Nanobody variants against the UPF0434 protein SU32_16140

The target is the UPF0434 protein SU32_16140 from Alphaproteobacteria.

Target sequence: MDEGEKAENVLLAGKMLQLLVCPLTKQSLKYDKERQELISLSARLAYPVRGGIPILLPSEARHLEEGDMAKKI

Starting nanobody, numbered sequentially along the chain: EVQLVESGGGLVKPGGSLRLSCAASGRTISNYVMAWFRQAPGKEREFVSAINADGRTLYADSVKGRFTISRDNAKNSLYLQMNSLRAEDTAVYYCAAFAIVYDSSSSGGPAYWGQGTLVTVSS

Co-folded model of the target and the binder:
């Protein structure tokens, strides 16, 4: 097995992140590596990343707080 | 689990065309980001092209305008149309699938890779 088994990192790094959009607004997402979340500022949601897999379900998303919105994400 | 099998590689002259296919089995790939990577002898595997579930595409600069990625969810297949081939396109081409959860009925999973198909561009 080669570096390809790091598929979750591939999606979340570099150019391939450009393919990920918010399911509600269709706008780009910002990756928060420390929290393992994909941030939709326009929907005010943070979608979880679990085991490197984006979980783009609003029902699973954390609602952004004012502190989250004040950060330069 | 998902199994990916590439086909369509072969020997072609510069300026020629080839169409690669990747047949998926085990699960539908409609919710996956599908991609092509390639590895030339003595080089690291490099990104070629990707297509997400809604049809949005991405291409490496070196192939943009010459290669076209597409998918056919009914046939559970991924394709790469390669035109205007050059010697530097010579490589083993790999199909890959990366999971994304878009609805509550799907579960994630690991990335999957095919075993590759050889494309040789030579005079």

All structures and outcomes here are computed predictions, and none has been checked by experiment.

The first trial, A111S, leaves predicted binding about the same. In the nanobody's CDR3 loop, A111 rests against A7 in a target helix, while the more polar serine finds no stable partner. That small contact seems to matter little, and the starting design stays.

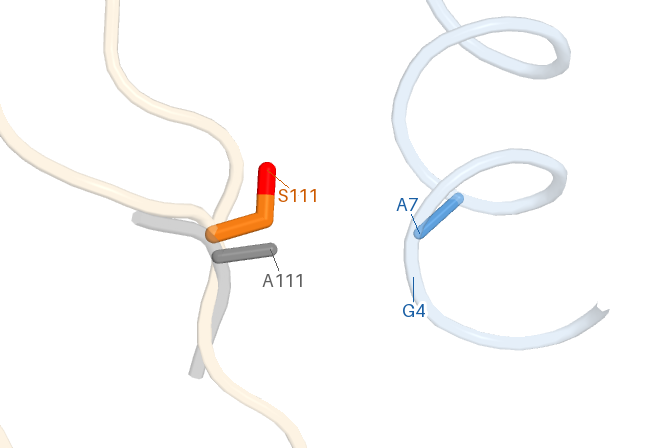
A111S near target G4 and A7, with the old side chain in gray, the new one in orange and target residues in blue. Each close-up shows one of several predicted models, with close polar atoms joined by dashes; the text goes by what most predictions agree on, which may be fewer bonds.

Next comes D103L, and the modelled interaction gets weaker. This CDR3 aspartate only grazes target L57, which hardly explains the loss, and the leucine variant cannot be placed reliably on the target. The aspartate is kept.

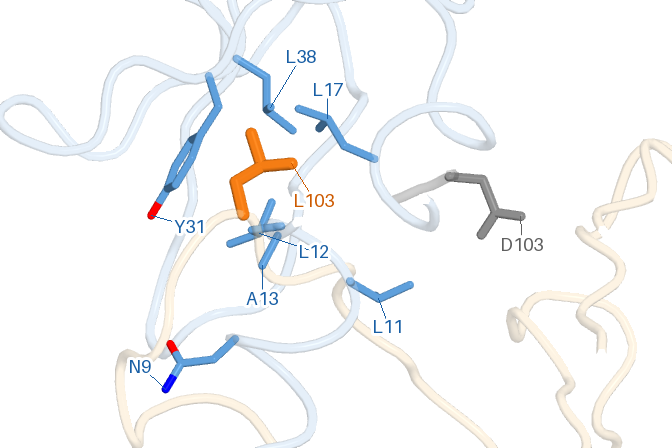
D103L laid onto the earlier design's pose, with target residues including L11, L12, L17 and Y31.

I100G is predicted to weaken binding greatly. From CDR3, the isoleucine reaches a hydrophobic patch formed by target L11, L20, P54 and L56, whereas the glycine variant has no dependable bound position. Removing the side chain probably leaves that patch uncovered and may also loosen the loop. The mutation is dropped.

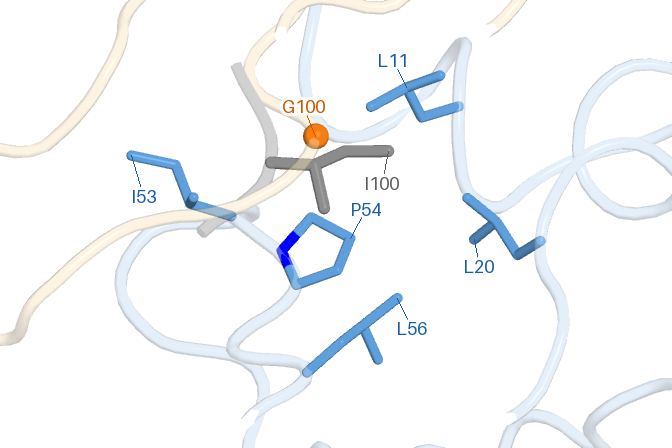
I100G laid onto the earlier design's pose, with target L11, L20, I53, P54 and L56.

With D54Y, in CDR2, the modelled interaction gets stronger. The aspartate has no lasting contact, but tyrosine lies against target V21 and K26, whose hydrocarbon portions plausibly suit an aromatic ring. Elsewhere, binder A50 meets target M16, and binder R56 hydrogen bonds to the backbone of target K26. Binder D61 loses its salt bridge to target K15, and binder I100 its contact with target L11. This variant becomes the best design so far.

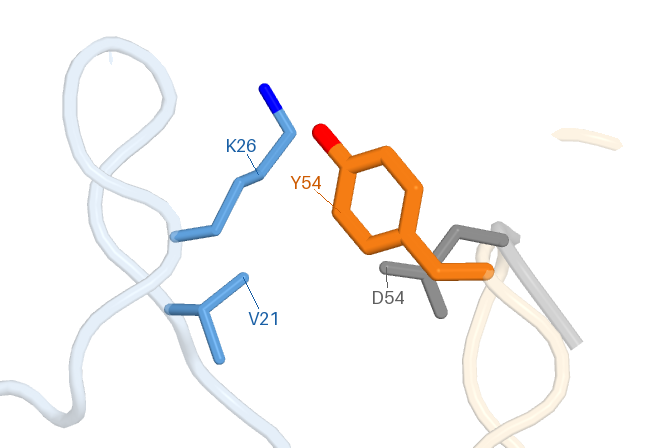
D54Y beside target V21 and K26.

Adding I100V to that design is predicted to strengthen binding. Valine keeps the isoleucine's contacts with target L20, P54 and L56, while the hydrogen bond from binder R56 to target K26 disappears, so the contacts do not explain the gain. Taken with the glycine result, it suggests that the patch needs a hydrophobic side chain and fits a compact one more easily. The best design so far now carries D54Y/I100V.

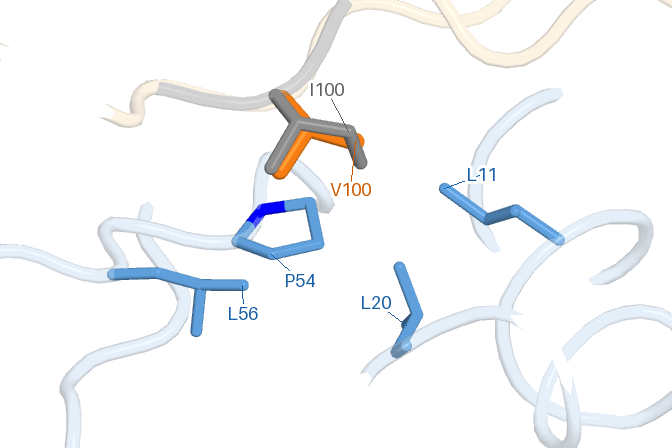
I100V among target L11, L20, P54 and L56.

T57F, in CDR2, makes little difference to predicted binding. Threonine and phenylalanine both just skim target L19, so the large ring adds no real packing. Binder R56 regains its hydrogen bond to the target K26 backbone without evident benefit, and T57 stays.

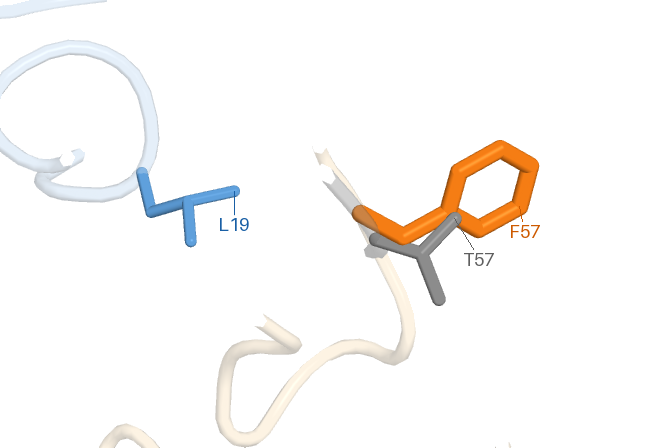
T57F next to target L19.

The modelled interaction gets much weaker with F98Y. This CDR3 phenylalanine sits against target V10, L11 and M16, and tyrosine holds on to V10 and L11 alone. Binder F37 also loses target V10 and M16, and binder A50 loses M16. The added hydroxyl may be hard to accommodate in this nonpolar cluster. New contacts, from binder R56 to the target Q18 backbone and from binder L58 to target M16, do not compensate, so F98 is kept.

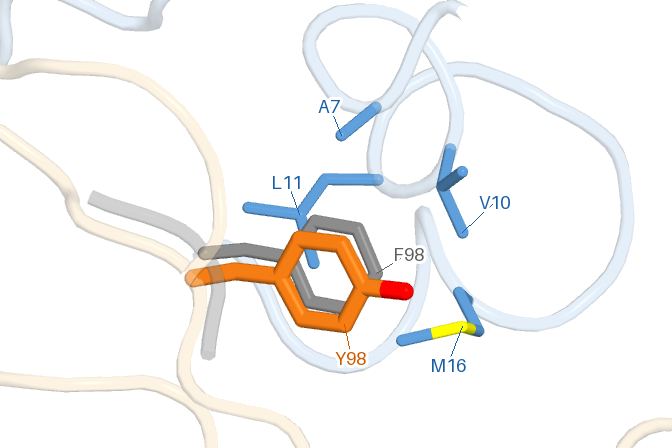
F98Y with target A7, V10, L11 and M16.

After R56L, predicted binding is essentially unchanged. In the best design so far, this CDR2 arginine lies at the fringe of target L19, V21 and K26. Leucine settles more firmly against L19, but binder A50 loses target M16, and the effects may cancel. Arginine remains.

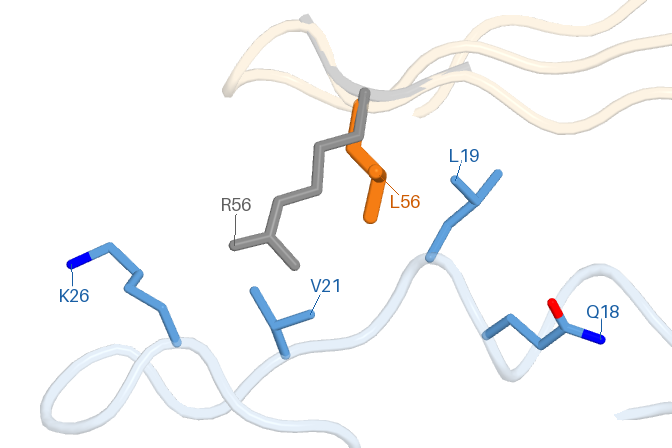
R56L near target Q18, L19, V21 and K26.

D103L, now tried on the D54Y/I100V design, is predicted to weaken binding. Either side chain makes only glancing contact with target L57. Binder L58 replaces A50 as a partner of target M16, and binder P110 meets target I53, none of which clearly explains the loss. Since leucine does worse in both backgrounds, the aspartate may help CDR3 hold its shape or face the solvent, and it is retained.

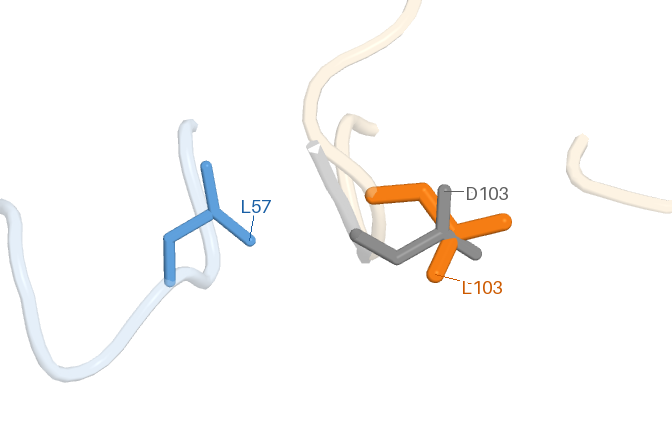
D103L beside target L57.

The modelled interaction holds steady with A99I. The CDR3 alanine is only loosely in touch with target L11, I53 and P54, while the longer isoleucine packs against I53. Extra hydrophobic contact there appears to bring little, and the mutation is not carried forward.

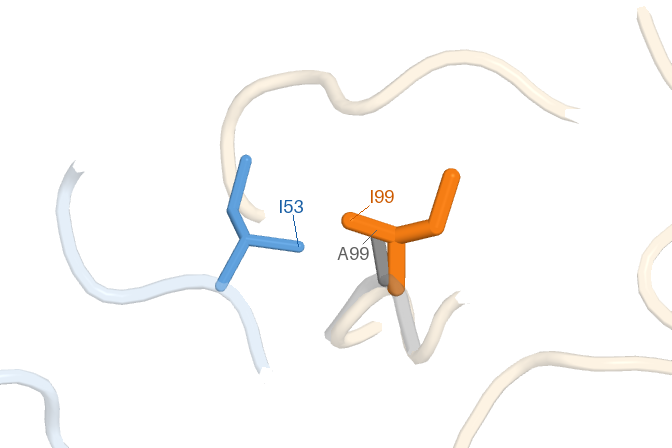
A99I next to target I53.

I51L has no appreciable effect on predicted binding. This CDR2 swap moves a branch in the side chain without changing its hydrophobic character, and both residues merely brush target L19. Binder A50 loses target M16 at no clear cost. I51 stays.

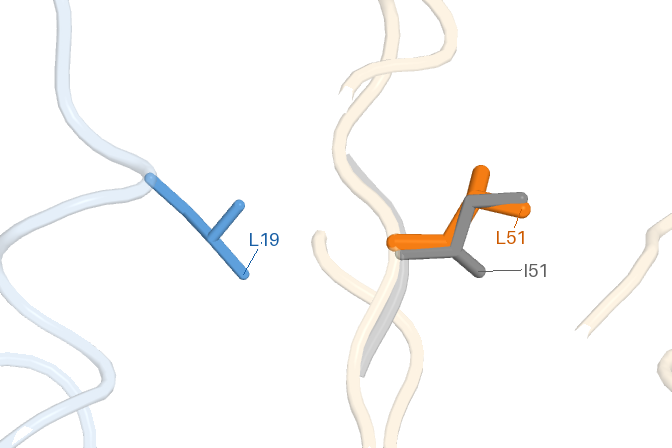
I51L near target L19.

A35E, in CDR1, makes the modelled interaction far weaker. The alanine sits just within reach of target M16, and the glutamate variant yields no trustworthy complex. A longer, charged side chain is probably a poor match for the nonpolar surroundings of that methionine, so alanine remains.

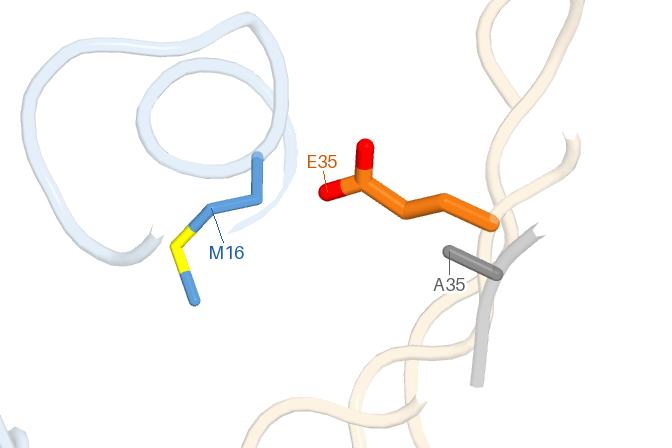
A35E beside target M16.

With V101L, predicted binding stays about level. Both versions of this CDR3 residue form backbone-to-backbone hydrogen bonds with target P54 and L56 and lean on target I55. Leucine gives up target L57, while binder A99 picks up target I53. The swap is likely tolerated because the backbone pairing survives, and valine is kept.

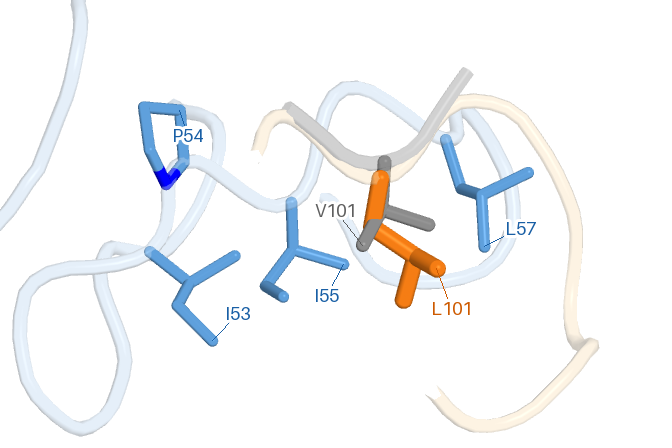
V101L along target I53, P54, I55 and L57.

F98L is predicted to weaken binding. Like tyrosine, leucine keeps target V10 and L11 but loses M16, and the same contacts of binder F37 and A50 disappear. Binder R56, L58 and A99 gain contacts with target Q18, M16 and N9 respectively, without making up the difference. Leucine costs less than tyrosine, which suggests that nonpolar character helps but the shape of the phenyl ring matters too. F98 stays.

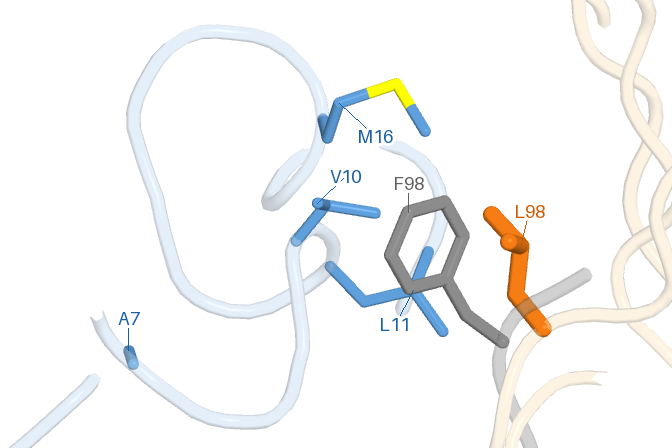
F98L with target A7, V10, L11 and M16.

The next trial is N52W, and the modelled interaction weakens sharply. The CDR2 asparagine both lies against target L19 and hydrogen bonds to its backbone. With tryptophan, the nanobody's placement becomes uncertain. The bulky ring probably cannot reproduce that bond in the available space, and the mutation is discarded.

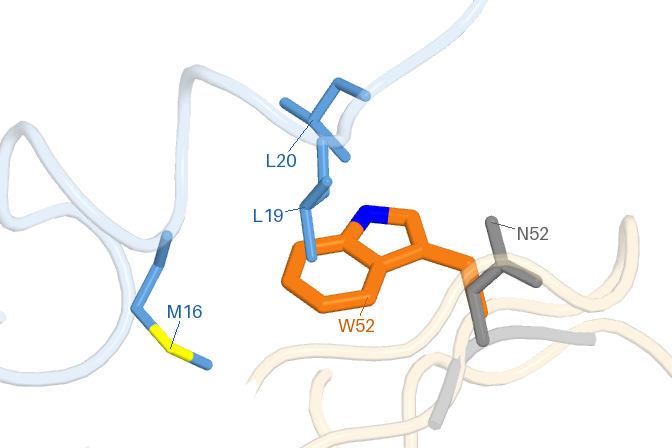
N52W near target M16, L19 and L20.

L58V, also in CDR2, makes the modelled interaction stronger. Valine covers the same helical residues as leucine, target K15, Q18 and L19. Around it, binder R56 recovers its hydrogen bond to the target K26 backbone and binder F98 reaches target A7, although binder K64 comes close to the similarly positive target K15. The shorter side chain may let the surfaces settle together better. The best design so far becomes D54Y/L58V/I100V.

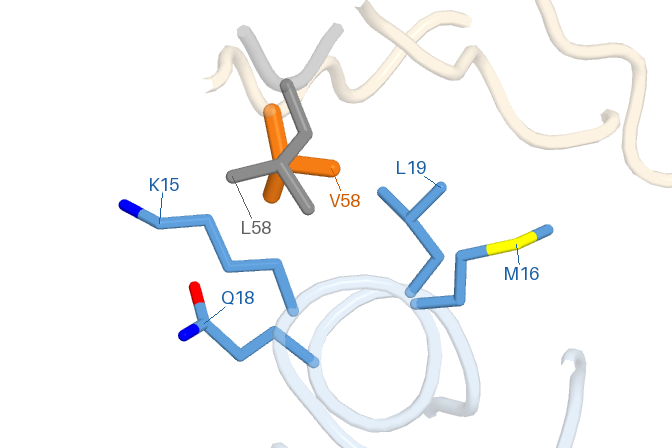
L58V with target K15, M16, Q18 and L19.

G109R leaves predicted binding much as it is. The CDR3 glycine lightly touches target I53, and arginine skirts both I53 and E3 without forming a salt bridge. Binder A99 gains target I53 and binder K64 is no longer close to target K15, but no net benefit follows. Glycine is kept.

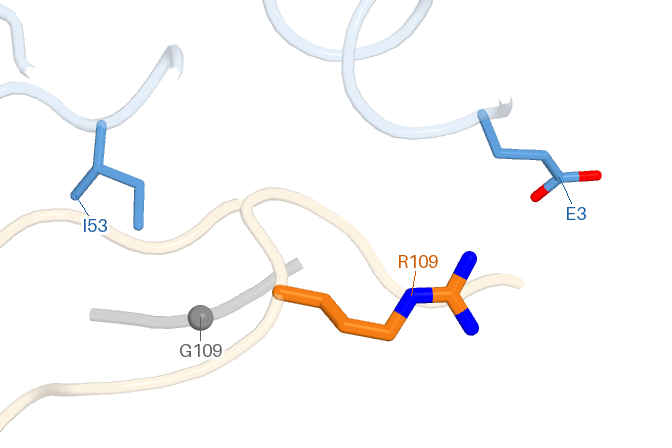
G109R near target E3 and I53.

The best design overall is D54Y/L58V/I100V. It is predicted to bind far more strongly than the start, with moderate confidence in the modelled interface.

Final sequence: EVQLVESGGGLVKPGGSLRLSCAASGRTISNYVMAWFRQAPGKEREFVSAINAYGRTVYADSVKGRFTISRDNAKNSLYLQMNSLRAEDTAVYYCAAFAVVYDSSSSGGPAYWGQGTLVTVSS

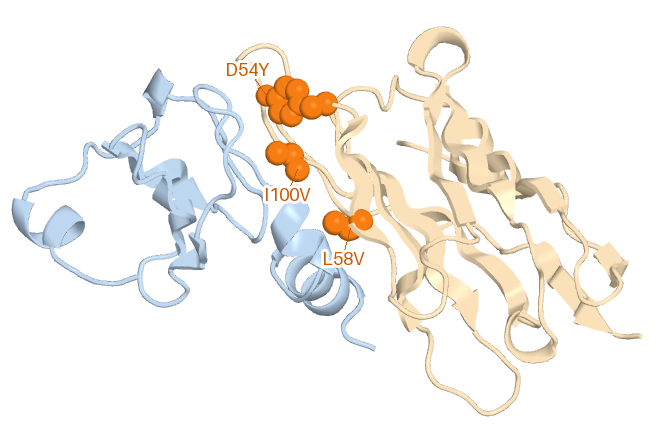
The final complex, with the target in pale blue, the binder in pale orange and the side chains of D54Y/L58V/I100V as orange spheres.

The predictions favor a binder that covers this target's hydrophobic surfaces with closely fitted side chains. Around target V10, L11 and M16, that means phenylalanine at binder position 98, supported by V33, F37 and F47, with a small alanine at 35. Along target K15 to K26, they favor valine at binder position 58, asparagine at 52 to bond with the target L19 backbone, and tyrosine at 54 to cover target V21 and K26. The final model also has the salt bridge from binder D61 to target K15. At the target's P54 to L57 loop, they favor a compact valine at binder position 100 and backbone pairing through 101, where valine and leucine both serve.

The changes to avoid, according to the predictions, are glutamate at binder position 35, tryptophan at 52, tyrosine or leucine at 98, glycine at 100 and leucine at 103. Larger side chains at the marginal positions 57, 99 and 109 are tolerated but are not expected to strengthen binding.